Student: The target is a putative thioesterase domain-containing protein from Halomonas.

Target sequence: MVGALGITHMAREGDSLTWQLVLAPSLNDKGTGFGGALTAQTTLLGWCWVTLWLRERGLARDVVVAESRQRFHAPVTGDYRLICTPQDPQGPDALAERLRERGKGRIALDQSLYCGDTLCLRATGSYAVLPEA

Starting nanobody, numbered sequentially: QVQLQESGGGLVQAGGSLRVSCAASGRTSRFNAMAWFRQAPGKEREFLAAMFLEVIAFYGDSVRGRFTISRDYAKNSVDLQLDGLRPEDTAVYYCAADGGSVDVISADGFGYWGQGTQVTVSS

Here is the predicted structure of the unmutated complex.
Amino acid sequence: MVGALGITHMAREGDSLTWQLVLAPSLNDKGTGFGGALTAQTTLLGWCWVTLWLRERGLARDVVVAESRQRFHAPVTGDYRLICTPQDPQGPDALAERLRERGKGRIALDQSLYCGDTLCLRATGSYAVLPEA
Amino acid sequence: QVQLQESGGGLVQAGGSLRVSCAASGRTSRFNAMAWFRQAPGKEREFLAAMFLEVIAFYGDSVRGRFTISRDYAKNSVDLQLDGLRPEDTAVYYCAADGGSVDVISADGFGYWGQGTQVTVSS
């Protein structure tokens, strides 16, 4: 069920895309966020970031996650927010140039998960824009 | 040239279910979101649910757990399953599609609207 994620709000500011989420759909049996669900949310947000970026430019390309890595720093004990930002501020411009030159490209994105002021999870990923068929 | 058409409304008893469907026609880029709103007489239009980027569902607080949004990829349509219906769910149900905004829960973020389909729930 797509609605199981608990996203209550989405906002874009500059190069960042932010979700606000309720914890309940992602609870483990100890009353904190289940790591597998949180991991999936980081990669999905990265995918959304690239897909929206492409659509703003009139492009409808397939996007895949080529690589991802997560580091957990603290348990998620309440509702949280997840923020996706380009790892390199120049990354989006470089992707645009590569798409013009080669018809494909990659971008590295970071995600940070906060519960209140606490950084609970950091993630990074490489997202590939596939060439047209 | 985009056209949205709702179907599936009607009369149903309290506790019953309906499925409303929204078909989109016209040759367009994919919408970022397709959504369902409703409007009862004398009330403001209320956000019910949205399907964002074909995969992510958002739900309004009043319908969470009772209504389910889903997509039919073959028909480029978005359906809303209405379960546990109550008389206060009586309204005209509207389909909407965005014009490029990421604001998927505000009516102002949607540039395309259907005619609406009446749902009436008897007590």

Tutor: Every structure and binding effect discussed here is computed, not measured.

Student: How does V55->A + I56->Y + V102->R change affinity? Binder V55 grazes the target's V2 and W47, I56 nestles among its W19, L44 and C48, and V102 meets its L52.

Tutor: It probably lowers it greatly, so the start remains our reference. No reliable binding arrangement emerges. Tyrosine may crowd the hydrophobic pocket around binder position 56, though the other substitutions could also contribute.

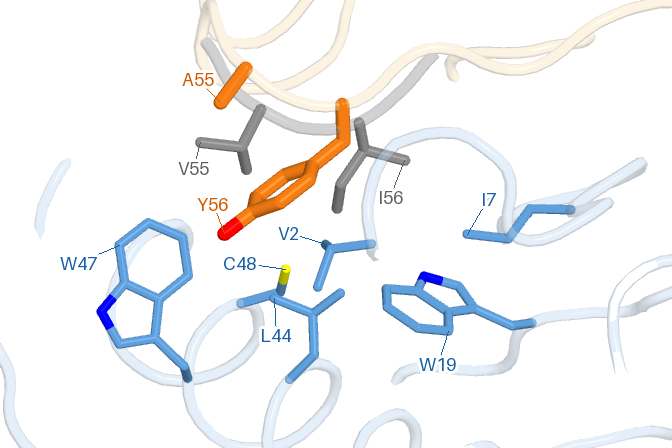
I56->Y and V55->A near target W19, L44 and W47, with old side chains gray, new ones orange and target residues blue. Throughout, dashed lines are the polar contacts of just the one model drawn; the text counts only contacts that most of the models share.

Student: Is R30->F + F31->L + I56->D a stronger binder, a weaker one, or no change? Binder R30 lies against the target's like-charged R55, F31's backbone hydrogen-bonds to that arginine, and I56 occupies the pocket.

Tutor: A much weaker binder is predicted, again with an uncertain placement. Burying aspartate among hydrophobic side chains is a plausible cause, since a charge would give up water without gaining a partner.

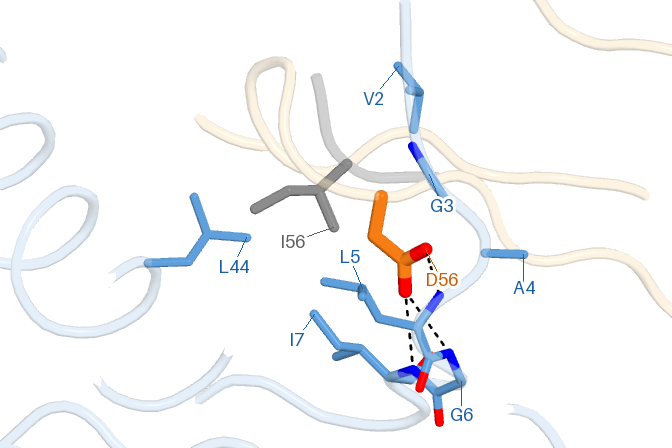
I56->D near target V2, I7 and L44.

Student: Will F52->L + F58->L + Y59->H bind worse? In CDR2, F52 touches the target's M10 and L52, F58 its I7 and M10, and Y59 its G3.

Tutor: No, it is predicted to bind better and becomes the reference. Binder L52 keeps target M10, while L58 meets target I7 and H9. Backbone hydrogen bonds form from binder H59 to target I7 and from binder D103 to target R12. Smaller side chains may let the backbones approach more closely.

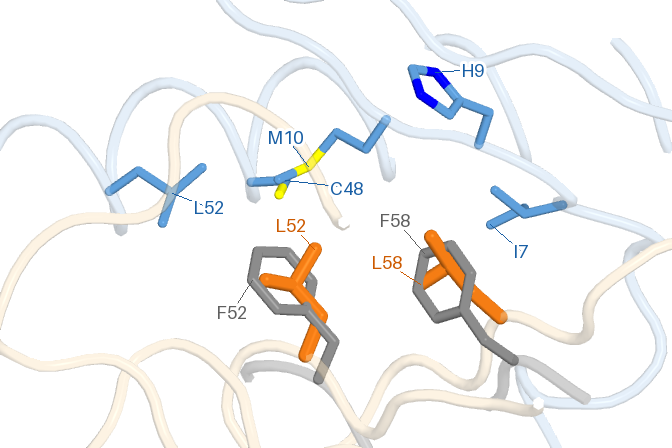
F58->L and F52->L near target I7, H9 and M10.

Student: What does L58->F + V104->I do to affinity? Binder L58 rests on target I7 and H9, and V104 in CDR3 brushes the target strand from H9 to A11.

Tutor: It probably lowers it. Binder F58 adds target M10 and W19, but I104 finds no lasting contact and D103 loses its backbone bond to target R12. The extra bulk may displace CDR3.

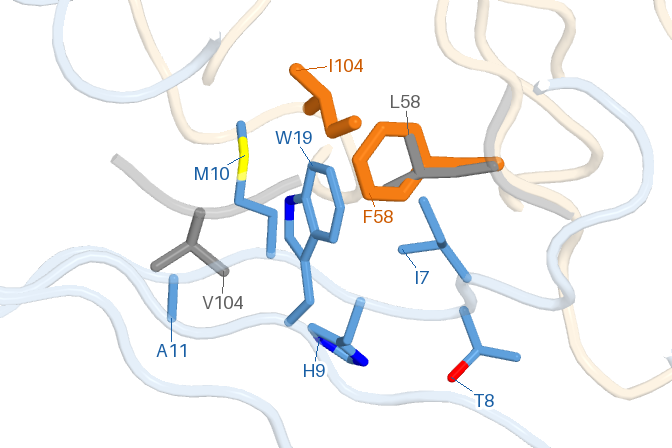
L58->F and V104->I near target H9, M10 and W19.

Student: Where would you sort L53->D + S101->N + V104->G? Binder L53 lies along the target helix at W47, C48, T51, L52 and R55. S101 skims target R12 and E56, and V104 skims the strand.

Tutor: With the much weaker binders, as predicted, and it has no dependable placement. Aspartate probably cannot replace leucine on that largely nonpolar helix face, even with target R55 nearby.

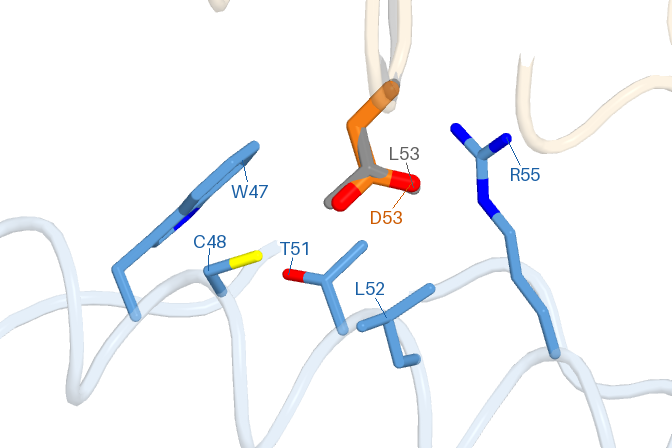
L53->D laid onto the reference's pose, near target W47, C48, T51, L52 and R55.

Student: Does S29->F + L58->F + S101->G bind worse? Binder S29 has no persistent contact, L58 touches target I7 and H9, and S101 only skims target R12 and E56.

Tutor: Yes, worse in the prediction. Neither F29 nor G101 engages the target steadily, while F58 again reaches its M10 and W19. The contacts don't explain the loss, though F58 recurs as a suspect.

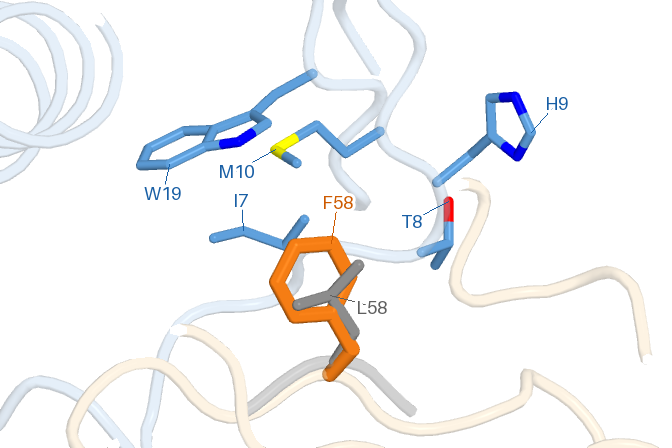
L58->F near target I7, H9, M10 and W19.

Student: How does R30->E + S101->E affect affinity? Binder R30 touches target R55 despite their matching charges, and S101 is just within reach of target R12 and E56.

Tutor: It probably lowers it. Neither glutamate makes a stable contact, so reversing the charge yields no salt bridge. The binder arginine's contact may be worth more than its repulsion costs, or E101 may be unwelcome near target E56.

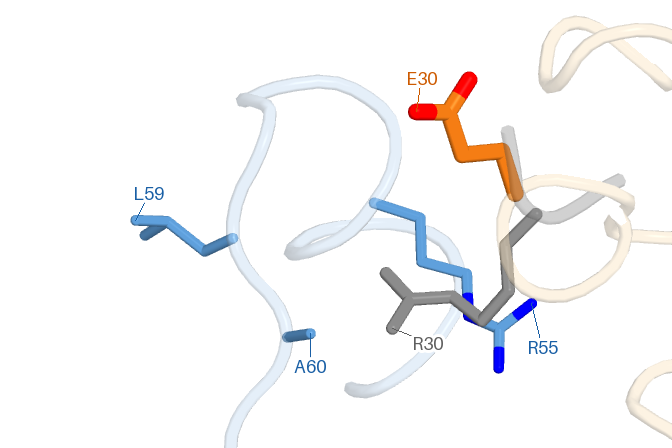
R30->E near target R55, L59 and A60.

Student: Stronger, weaker or unchanged for R30->I + D103->N + I105->L? Binder R30 meets target R55. D103 has a backbone bond and a salt bridge with target R12, but sits near the target's acidic E56. I105 grazes target H9 and M10.

Tutor: Much weaker, by prediction. Binder I30 loses contact, N103 only brushes target H9 and M10, and L105 leans on that H9. Losing the hold on target R12 probably hurts, perhaps along with losing binder R30.

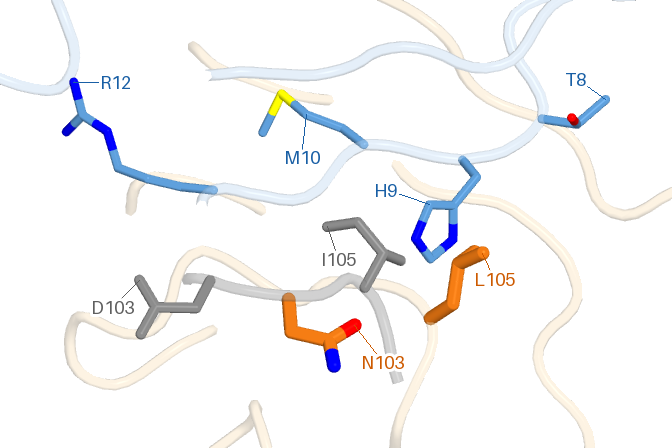
D103->N and I105->L near target H9, M10 and R12.

Student: Is F31->L + L53->K + V104->N going to bind worse? Binder F31's backbone bonds to target R55, L53 covers the helix face, and V104 lightly meets the strand.

Tutor: Yes, far worse is the expectation, and no convincing complex forms. Lysine would bring charge onto a nonpolar patch, close to the target's positive R55, which makes it the likeliest cause.

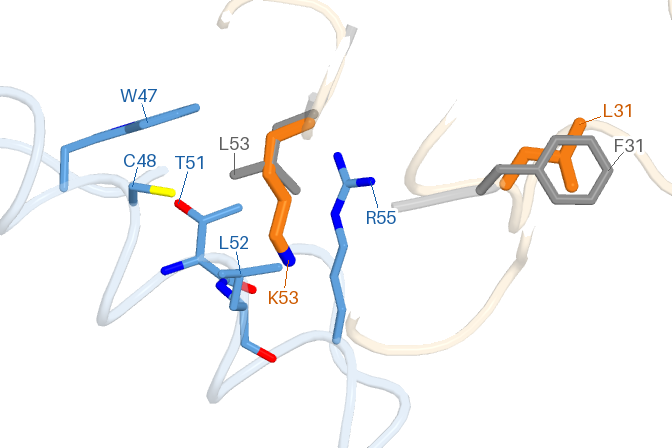
L53->K and F31->L laid onto the reference's pose, near target W47, L52 and R55.

Student: What happens to affinity with N32->Y + A57->V + I105->V? Binder N32 touches target L52, A57 sits against target G3, and I105 skims target H9 and M10.

Tutor: It probably falls sharply. Binder Y32 and V57 keep the same partners and V105 meets target H9, but the backbone bonds to target R55 and R12 disappear. Larger side chains at binder 32 or 57 may wedge the surfaces apart.

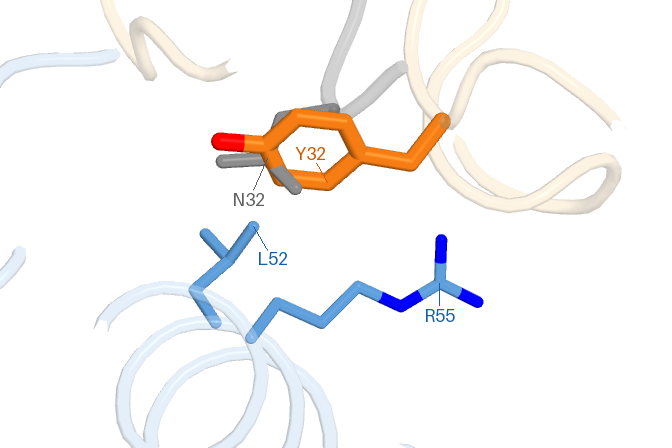
N32->Y near target L52 and R55.

Student: Which bin takes L53->A + I56->L + V104->T? Binder L53 covers the helix, I56 contacts target V2, W19, L44 and C48, and V104 grazes the strand.

Tutor: The prediction is a much weaker binder, without a trustworthy placement. Alanine probably leaves much of the helix face uncovered, and leucine branches differently from isoleucine, so it may fit the pocket poorly.

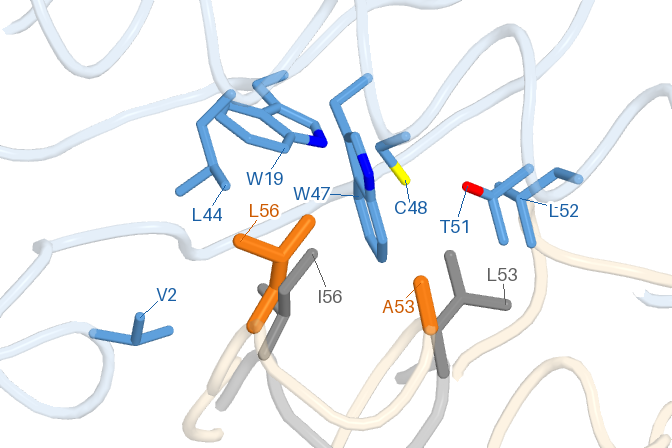
I56->L and L53->A near target W19, L44, W47 and C48.

Student: Will L53->M + I56->L + L58->V bind worse? These binder residues currently hold the target's helix, its pocket and its I7 and H9, respectively.

Tutor: Yes, far worse as modelled. Binder M53 misses target W47, L56 loses target L44 and C48 while gaining I7, and V58 trades target H9 for T8. The backbone bond to target R12 also goes. All three remain hydrophobic, so shape seems to matter too.

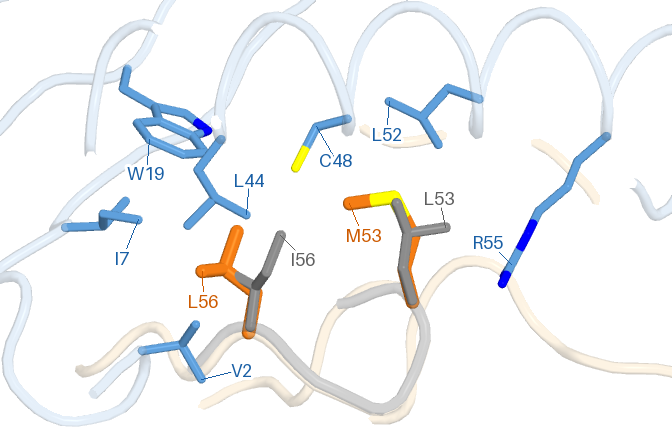
L53->M and I56->L near target W19, L44, C48 and L52.

Student: How does F31->P + V55->M change affinity? Binder F31 has its backbone bond to target R55, and V55 rests against target W47.

Tutor: It probably raises it, and this mutant is the new reference. Binder P31 only brushes target R55, but M55 spans target V2 and W47. Binder N32, L52 and L58 gain target R55, C48 and M10, respectively. Methionine's reach may improve packing, or proline may stiffen CDR1.

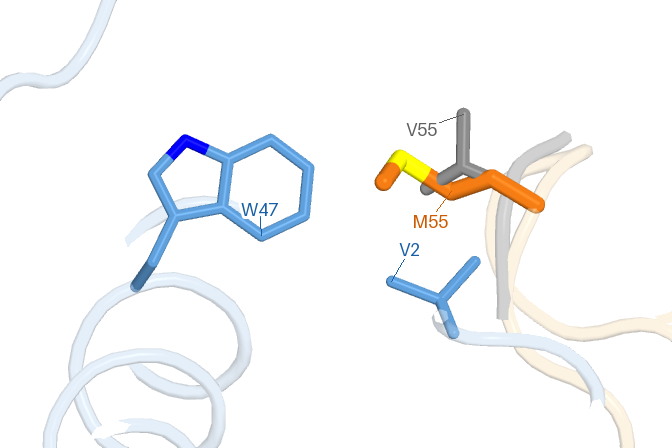
V55->M near target V2 and W47.

Student: Stronger, weaker or no change with R30->M + E54->I + G100->R? Binder R30 is near target R55, E54 forms a salt bridge with that arginine, and G100 hardly reaches target E56.

Tutor: Much weaker is predicted, and the placement becomes uncertain. Isoleucine cannot make the salt bridge, a plausible cost, although replacing binder G100 could also distort CDR3.

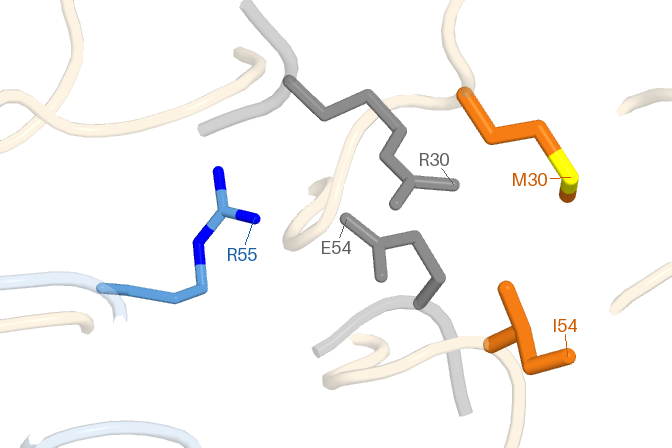
E54->I and R30->M near target R55.

Student: Does L52->I + L58->F + H59->Y bind worse? Binder L52 touches target M10 and C48, L58 touches target I7, H9 and M10, and H59 pairs its backbone with target I7.

Tutor: Yes, it is expected to bind far worse. Binder I52 loses target C48, F58 adds no partner, and Y59 loses the backbone bond. CDR3's backbone bonds to target M10 and R12 vanish too, suggesting that the aromatic pair may disturb the fit along the strand.

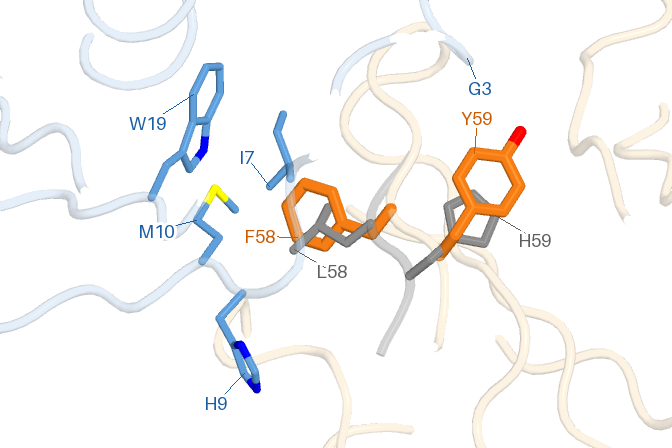
L58->F and H59->Y near target I7, H9 and M10.

Student: What does N32->L + V102->L + D103->A do to affinity? Binder N32 touches target L52 and R55, V102 touches target M10, and D103 bonds to target R12's backbone while lying near its like-charged E56.

Tutor: It probably raises it, giving a new reference. Binder L32 extends to target E56, and L102 keeps target M10 while adding backbone hydrogen bonds with R12 and E56. Binder A103 retains its backbone bond, so that bond needs no aspartate. Better packing and relief of repulsion may both help.

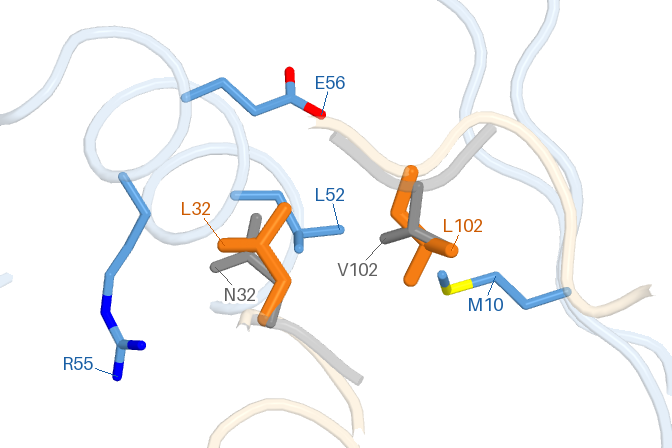
V102->L and N32->L near target M10, L52, R55 and E56.

Student: How would you sort L58->F + A103->D? Binder L58 lies on target I7 and H9, and A103 pairs with target R12's backbone.

Tutor: A weaker binder, by prediction. Binder D103 keeps the bond and F58 adds target M10 and W19, but binder L52 loses target C48 and L102 loses target M10. The ring may crowd its neighbors, though it is never tested alone.

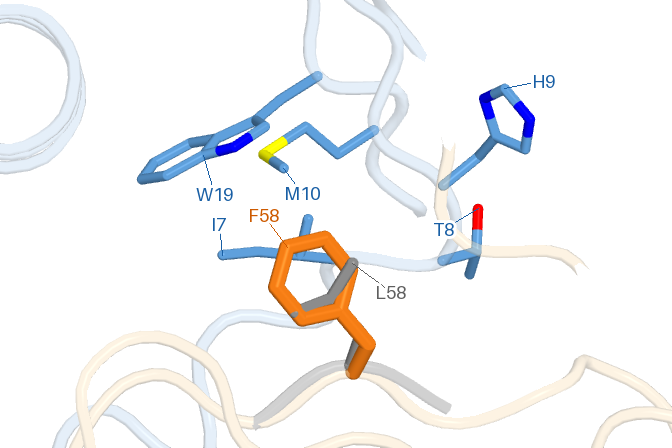
L58->F near target I7, H9, M10 and W19.

Student: Which design is best overall, and what does this target want?

Tutor: The best carries F31->P + N32->L + F52->L + V55->M + F58->L + Y59->H + V102->L + D103->A. It is predicted to bind far better than the start, with a confidently modelled interface.

Its sequence is: QVQLQESGGGLVQAGGSLRVSCAASGRTSRPLAMAWFRQAPGKEREFLAAMLLEMIALHGDSVRGRFTISRDYAKNSVDLQLDGLRPEDTAVYYCAADGGSLAVISADGFGYWGQGTQVTVSS

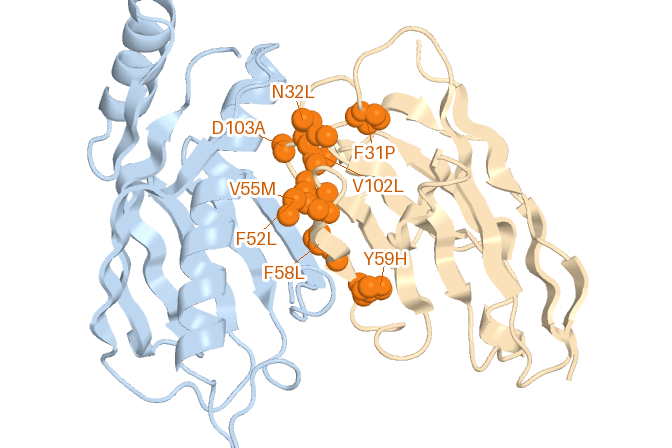
The whole final complex, with the target pale blue, the binder pale orange and side chains that differ from the start as orange spheres.

Tutor: The predictions favor a closely fitted hydrophobic CDR2: binder L53 on the target helix from W47 to L52, I56 among target W19, L44 and C48, and M55 against target V2 and W47. They favor leucines at binder 32, 52, 58 and 102, and E54 as the partner of target R55.

Along the target's I7, M10 and R12, they favor backbone hydrogen bonds from binder H59, I105 and A103, respectively, with a small, uncharged side chain at 103.

They disfavor charge or altered shape at binder 53 and 56, phenylalanine at 58, and replacing R30 or V104. Because substitutions always come in groups, each preference for a single position remains an inference.